# Two-helix minibinder variants against an EF-hand domain-containing protein

The binder covered a largely helical surface of its target, an EF-hand domain-containing protein, where nonpolar side chains lay alongside acidic ones. The structures and outcomes described here were computed, and none was measured.

Target sequence: MHEFLFLTFYHITAFQAEDIEEILAEIDGEQIEEYQKFFDDFDRGKQGYIMATQIGQIMRAMEQEFDEKTLRKLIRKFDADGSGKLEFDEFCALVYTVANTVDKDTLQKELRDAFRLFDKEGNGYISRPTLKALLHEIADDLTDQQLEEAVDEIDEDGSGKIEFEEFWELMAGESD

Starting binder: PTVEDGATGMLAAWILFLIGRIAVRRDGSLSPEEKRRRERRLRRQAYRGLVEAAKVIRAARRQ

Modelled complex:
């Protein structure tokens, strides 16, 4: 029993540490300074951690909008042993992730509606030539070969018809 | 900003992700684990771009 709990904790901690470093690399220095200010305000004993139950209060103090359901889900992932203690790096990664997470169904609906702006005929797809022209306009430094390769990544069956769902699954569908 | 500006941002997130993933997959100096790690970074960056695009669209529609 004891050895099993140790191995489980080790795996969860190691996984969380890798994700945390990757997330921290995305946060700019000005935002990190703001997180440090609020972390220190709530860590009055200078213990080097805050309690996970305080995160909602801290985010409201920062006037940061967030989804309570998303926050609770992520706390469970980060605090598998139930200690509830978050050091600064964990706090930053968690707050940043919650603040930048939108309800997935809402995001999908909004982006599907925007996708329809490019599907002027209402066919439910964007043709390969239309997509290439749009991408070339946005990223005019790309060669035709780079554009072809990018579109090939989306158009796996070679149909020449790209539906929003193929785009969505490629960009966001692997995220659990 | 317009709804079209947000939709353009969505496409920009697409192309940046796809070009980056192609470059990672073709980099023979990266181990399979390093490739997976870099692709996770690319996917998070793309997701952030999609979220920003959605914010632009929402703001444009509220006006």
């Amino acid at each position: 029993m004891h050895e099993f709990l140790f191995l489980t904790f080790y795996h969860i901690t190691a996984f969380q540490a890798e994700d945390i470093e990757e997330i921290l690399a995305e946060i700019d220095g000005e935002q990190i300074e703001e997180y440090q200010k609020f972390f220190d305000d709530f860590d009055r004993g200078k213990q080097g951690y805050i309690m996970a139950t305080q995160i909602g209060q801290i985010m409201r103090a920062m006037e940061q909008e967030f989804d309570e359901k998303t926050l609770r889900k992520l706390i469970r992932k980060f605090d598998a042993d139930g200690s509830g203690k978050l050091e600064f790096d964990e706090f930053c990664a968690l707050v940043y992730t919650v603040a930048n997470t939108v309800d997935k169904d809402t995001l999908q609906k909004e982006l599907r509606d925007a996708f329809r702006l490019f599907d002027k005929e209402g066919n439910g797809y964007i043709s390969r030539p239309t997509l290439k022209a749009l991408l070339h306009e946005i990223a005019d430094d790309l060669t035709d070969q780079q554009l072809e390769e990018a579109v090939d990544e989306i158009d796996e069956d070679g149909s020449g018809k790209i539906e929003f769902e193929e785009f969505w699954e490629l960009m966001a569908g692997e995220s659990d | 900003p317009t709804v079209e500006d947000g939709a353009t941002g969505m496409l920009a997130a697409w192309i940046l992700f796809l070009i980056g993933r192609i470059a990672v997959r073709r980099d023979g100096s990266l181990s399979p684990e390093e490739k997976r790690r870099r692709e996770r970074r690319l996917r998070r960056q793309a997701y952030r771009g999609l979220v920003e695009a959605a914010k632009v669209i929402r703001a444009a529609r509220r006006q």

Binder helix 1 met a hydrophobic stretch including target F118, L134, I138 and F167, and reached the acidic E149 and E153. Helix 2 lay against target V102, L107, L111 and M171. Each variant was made from, and compared with, the reference: the best binder so far, initially the starting design.

## 1. R43L

R43, in binder helix 2, grazed target L170, M171 and E174. Leucine was modeled here and appeared to leave binding about the same. It contacted target L5 and M171, but this nonpolar packing seemed to add little.

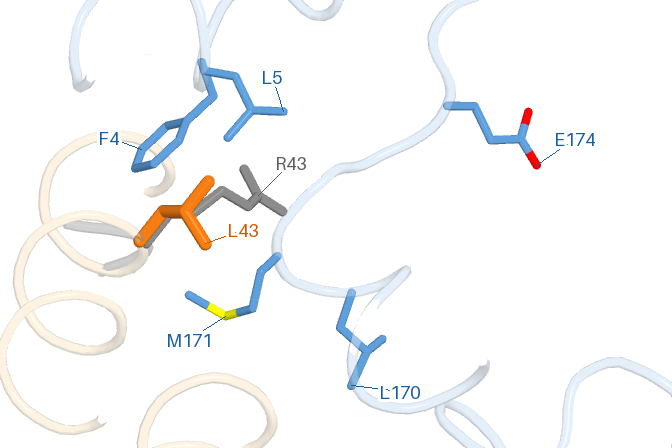
R43L near target L5, L170 and M171, with the old side chain in gray, the new in orange and target residues in blue. In every panel, a dashed line is a polar contact in that particular model; a bond that most other predictions lack is treated as absent in the text.

## 2. V51Y

Binder V51, in helix 2, rested against target V102. Under V51Y, the interaction was predicted to be essentially unaffected. The tyrosine only brushed target A99 and L107, while binder Y47 gained contacts with target M171, and binder L50 with target L107, possibly in compensation.

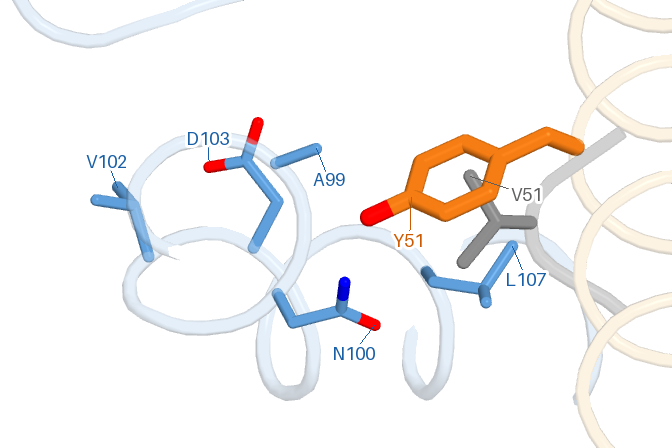
V51Y with target A99, V102 and L107.

## 3. A7V

Binder A7, in helix 1, sat against target A114 and F118. Placed in the reference, valine seemed inconsequential for predicted binding. It kept both partners while nearby contacts rearranged, suggesting room for a slightly larger side chain.

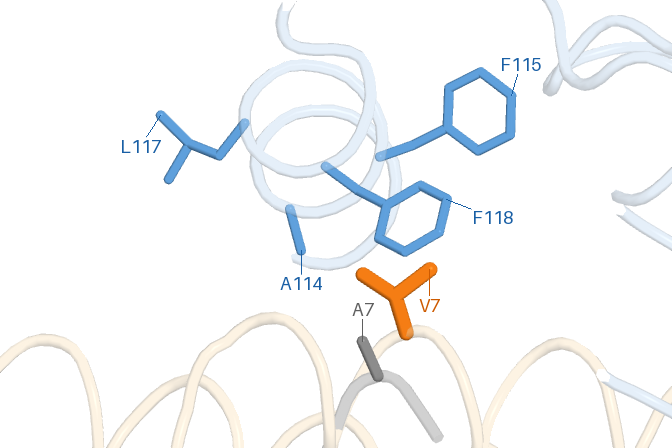
A7V with target A114 and F118.

## 4. A7L

The same alanine, facing target A114 and F118, became leucine. Per the model, binding moved downward. The binder could not be placed reliably; leucine plausibly exceeded a space that accommodated alanine or valine.

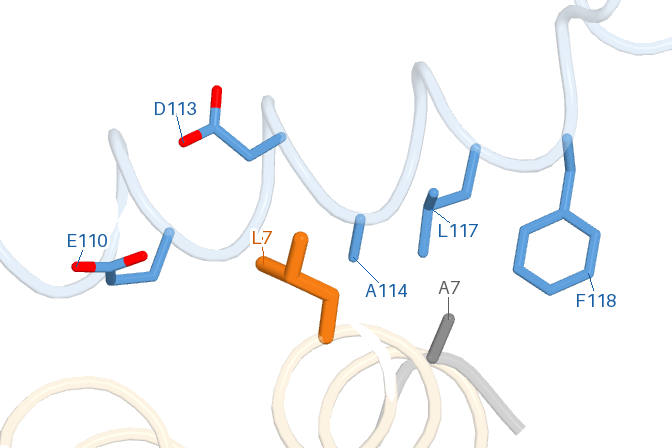
A7L with target A114, L117 and F118.

## 5. L50P

Binder L50 contacted target L111 and M171. Modeled with proline here, binding appeared greatly impaired. No dependable arrangement emerged. Proline lacks a backbone amide hydrogen and probably disrupted helix 2, besides removing the leucine's packing.

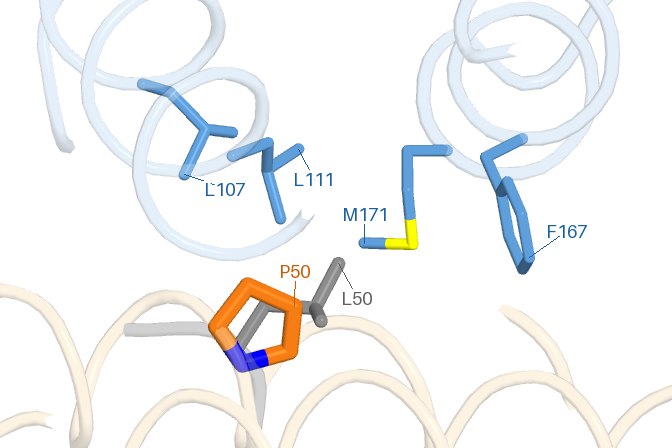
L50P with target L111, F167 and M171.

## 6. L11M and R37A

Binder L11, in helix 1, nestled among target F118, L134 and I138; R37, in helix 2, touched target E22. With both mutations, the computed interaction was about unchanged. The binder shifted, M11 met target F118 and F167, and A37 had no lasting partner. Methionine likely preserved the hydrophobic bulk of leucine.

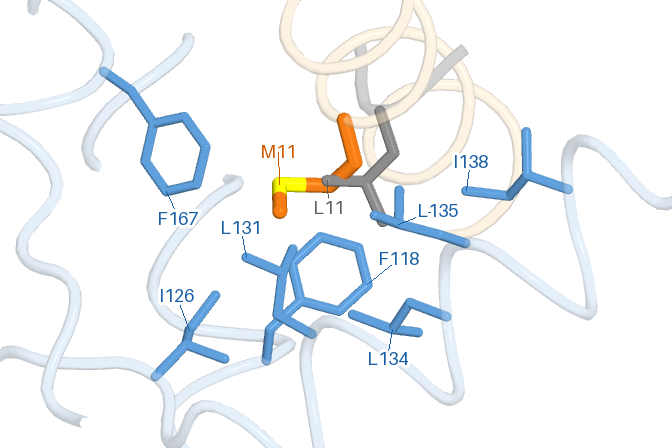
L11M with target F118, L134, I138 and F167.

## 7. R40Y

Binder R40, in helix 2, formed a salt bridge with target E22. Tyrosine seemed to make little difference to predicted binding. It found no steady partner, and binder R44 also lost its bridge to E22, suggesting that these charge pairs contributed little.

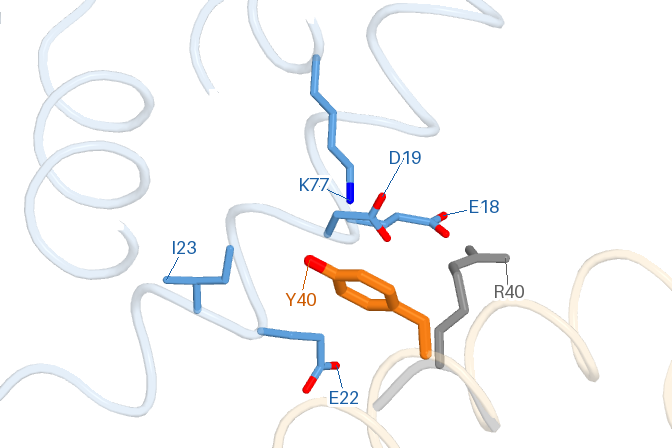
R40Y with target E18, D19 and E22.

## 8. R26Q

Binder R26, in helix 1, paired with target E149. Per the model, binding after R26Q moved neither up nor down. The neutral glutamine only skimmed E149, so the salt bridge appeared dispensable.

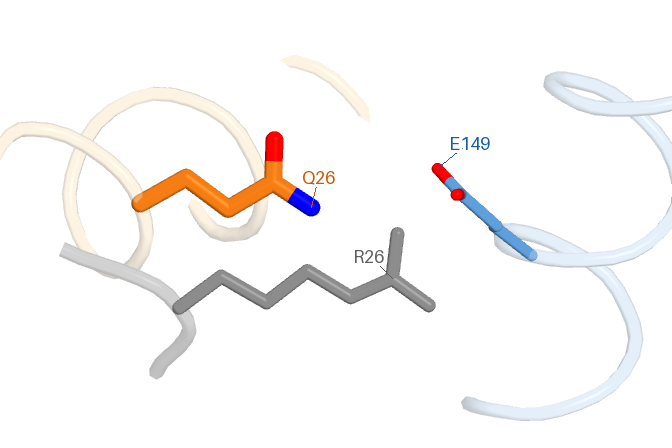
R26Q with target E149.

## 9. R21N

Binder R21, in helix 1, made a salt bridge with target E153. Asparagine left modeled binding much as it was. The shorter side chain made no persistent contact; binder R25, also paired with E153 in the reference, may have made R21 redundant.

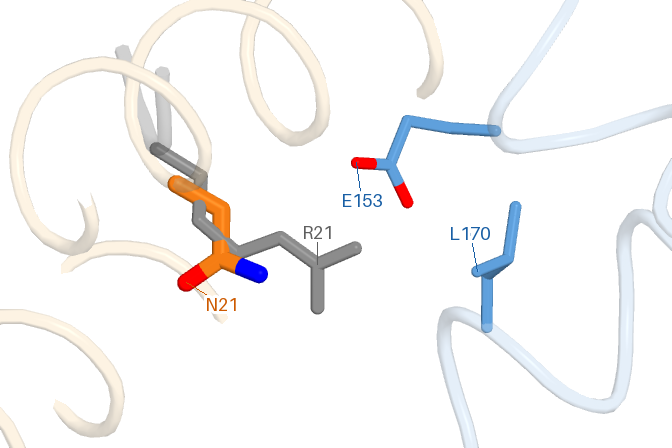
R21N with target E153 and L170.

## 10. L11G

L11G removed the binder side chain that met target F118, L134 and I138. Under this variant, the interaction was predicted to be disfavored. The binder's placement was uncertain. Unlike methionine, glycine offers no hydrophobic bulk and tends to loosen helices, and either could explain the loss.

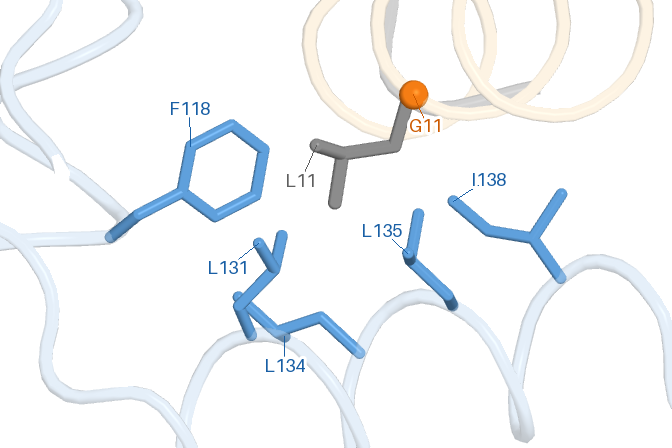
L11G with target F118, L134 and I138.

## 11. F17I and R40G

Binder F17, in helix 1, lay against target M171, and binder R40 paired with target E22. Together, the mutations seemed strongly unfavorable to predicted binding. No trustworthy complex resulted. Losing the salt bridge had been tolerated in R40Y, so loss of the aromatic ring or a helix weakened by glycine was the likelier cause; neither was isolated.

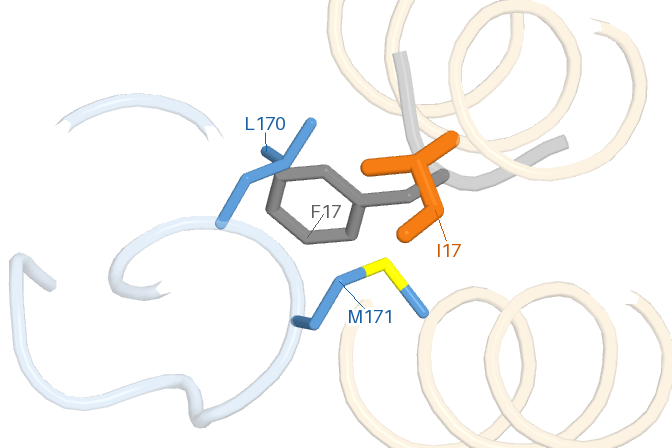
F17I with target L170 and M171.

## 12. L16Y

Binder L16, in helix 1, had no consistent target contact. Per the model, binding after L16Y moved upward, and this variant became the reference. Tyrosine lay against target loop residues A139, D141 and L142 and hydrogen-bonded to D141. Its long ring and hydroxyl apparently suited this partly nonpolar, partly acidic loop.

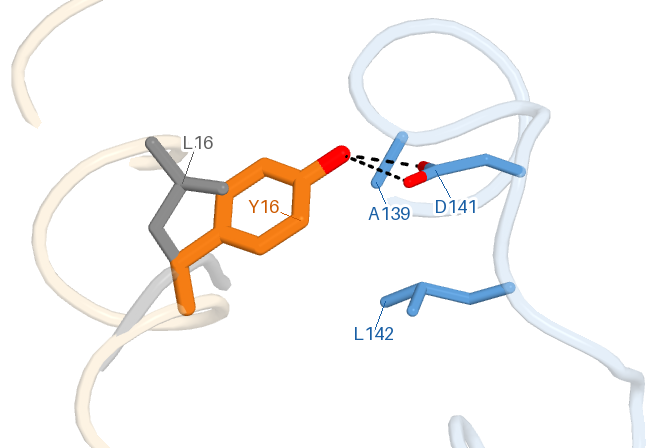
L16Y with target A139, D141 and L142.

## 13. I19V

One helical turn along, binder I19 touched target L142 and Q146. Valine appeared to enhance modeled binding and was carried forward. It kept both partners, while binder I15 gained target L142 and binder I22 gained target A150. The smaller side chain may have let the helix settle closer.

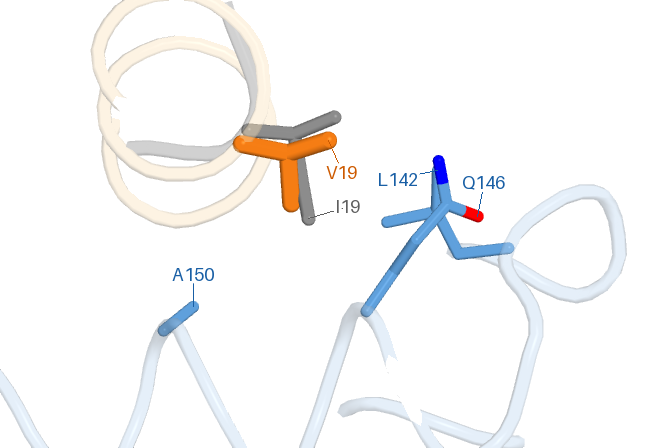
I19V with target L142, Q146 and A150.

## 14. A46M and R48K

In the reference's helix 2, A46 touched target M171 and R48 formed a salt bridge with target E26. Under the double mutation, the interaction was predicted to be favored, and both changes were retained. M46 reached target L170 and M171, while K48 met target F9 and hydrogen-bonded to target Y96. Binder W14 and F17 switched from target M171 to L170. Fuller nonpolar packing may have helped, although neither mutation was tested alone.

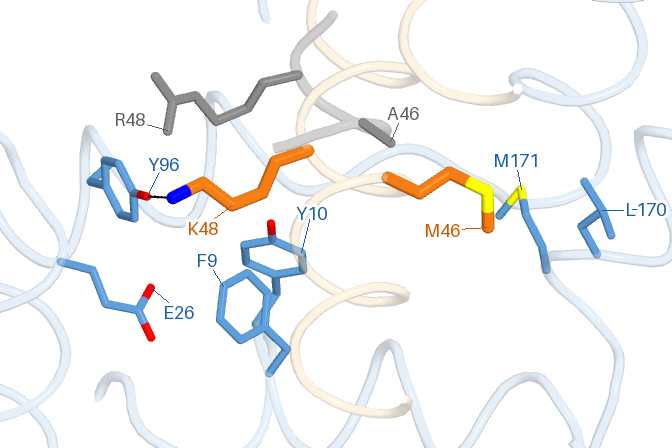
A46M and R48K with target F9, E26, Y96, L170 and M171.

## 15. R26F and I57M

Binder R26 paired with target E149, and I57, in helix 2, grazed target E110 and A114. In the reference, these mutations seemed unfavorable to computed binding. F26 had no stable partner, M57 contacted target A114, and binder R58 lost its bridge to target E110. Since R26Q had been tolerated, an exposed phenylalanine or disturbance around M57 was more plausibly responsible than the missing charge at position 26.

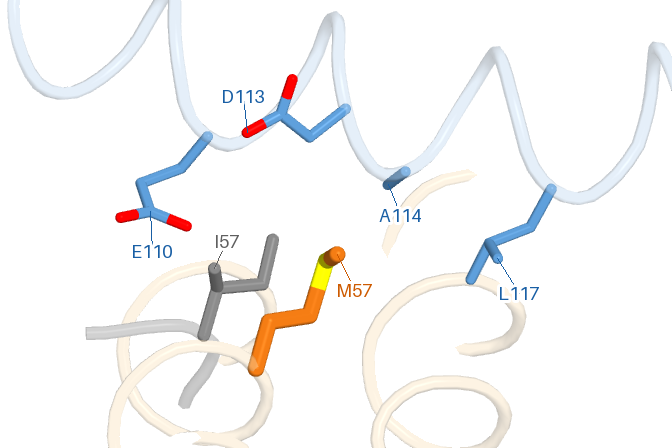
I57M with target E110, D113 and A114.

## 16. Y16R and A54S

Binder Y16 engaged target A139, D141 and L142, while A54, in helix 2, lightly touched target L107, E110 and L111. Per the model, binding after both mutations fell sharply. R16 kept target A139 and formed a salt bridge with D141 but lost L142; S54 hydrogen-bonded to target E110. The binder shifted, and its V3 and M10 lost nonpolar contacts. The new polar pairs apparently could not offset the lost packing, but the mutations' separate effects remained unknown.

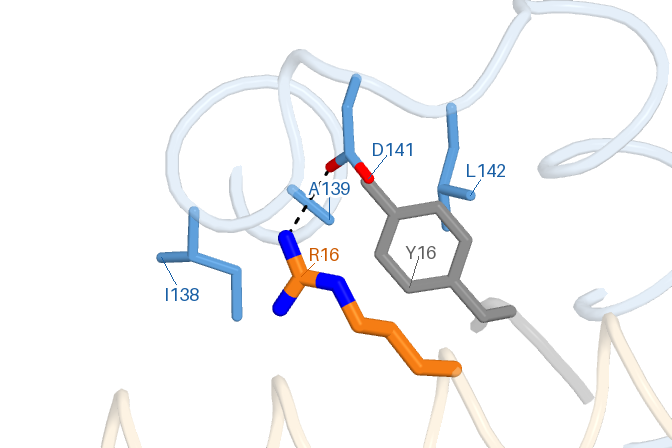
Y16R with target A139, D141 and L142.

## 17. K48E

Binder K48 contacted target F9 and Y96. The charge reversal was modeled and appeared to leave binding about the same. Glutamate held neither contact, hinting that the gain in variant 14 owed more to M46.

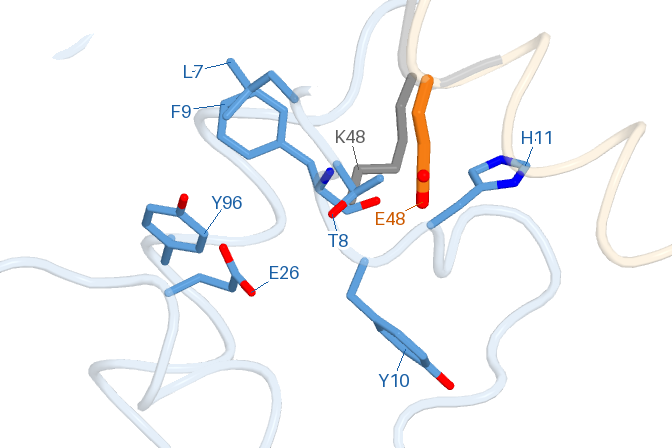
K48E with target F9, E26 and Y96.

## 18. R61D

Binder R61, near the end of helix 2, made only glancing contact with target D113. Under R61D, the interaction was expected to be largely unaffected. Aspartate found no regular partner, consistent with a peripheral position.

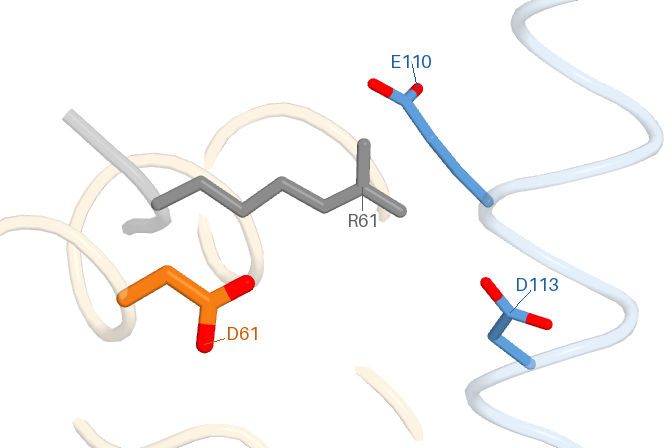
R61D with target E110 and D113.

## Final design and target preferences

The best design, variant 14, carried L16Y, I19V, A46M and R48K. It ranked far above the start, with a confidently predicted interface.

Final binder: PTVEDGATGMLAAWIYFLVGRIAVRRDGSLSPEEKRRRERRLRRQMYKGLVEAAKVIRAARRQ

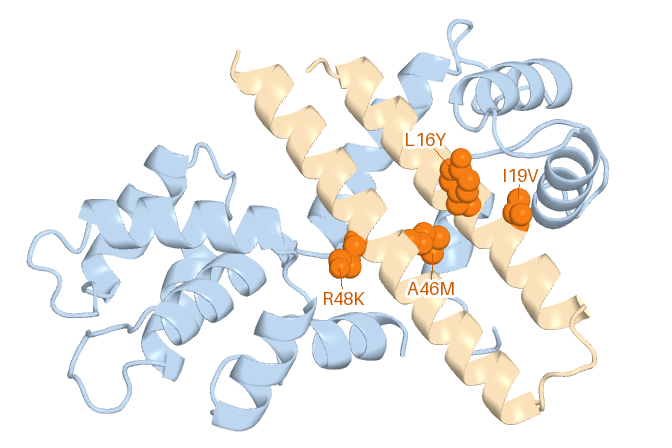
The final complex, with the target in pale blue, the binder in pale orange and side chains differing from the start as orange spheres.

The predictions favored a hydrophobic face spanning both binder helices. On helix 1, M10, L11, W14, I15 and L18 covered the target's nonpolar surface, with F17 beside target L170. On helix 2, M46 and L50 met target M171. Binder position 7 suited a small residue, alanine or valine, and position 11 a larger nonpolar one, leucine or methionine. Near the target's D141 and L142, the model preferred tyrosine to leucine at binder position 16 and valine to isoleucine at 19.

Charged side chains at binder positions 21, 26, 40, 43, 48 and 61 could each be replaced with little predicted effect. The predictions argued against leucine at 7, glycine at 11 and proline at 50, and against the pairs F17I with R40G, R26F with I57M, and Y16R with A54S. Overall, they appeared to favor intact helices and well-fitted nonpolar packing over additional salt bridges.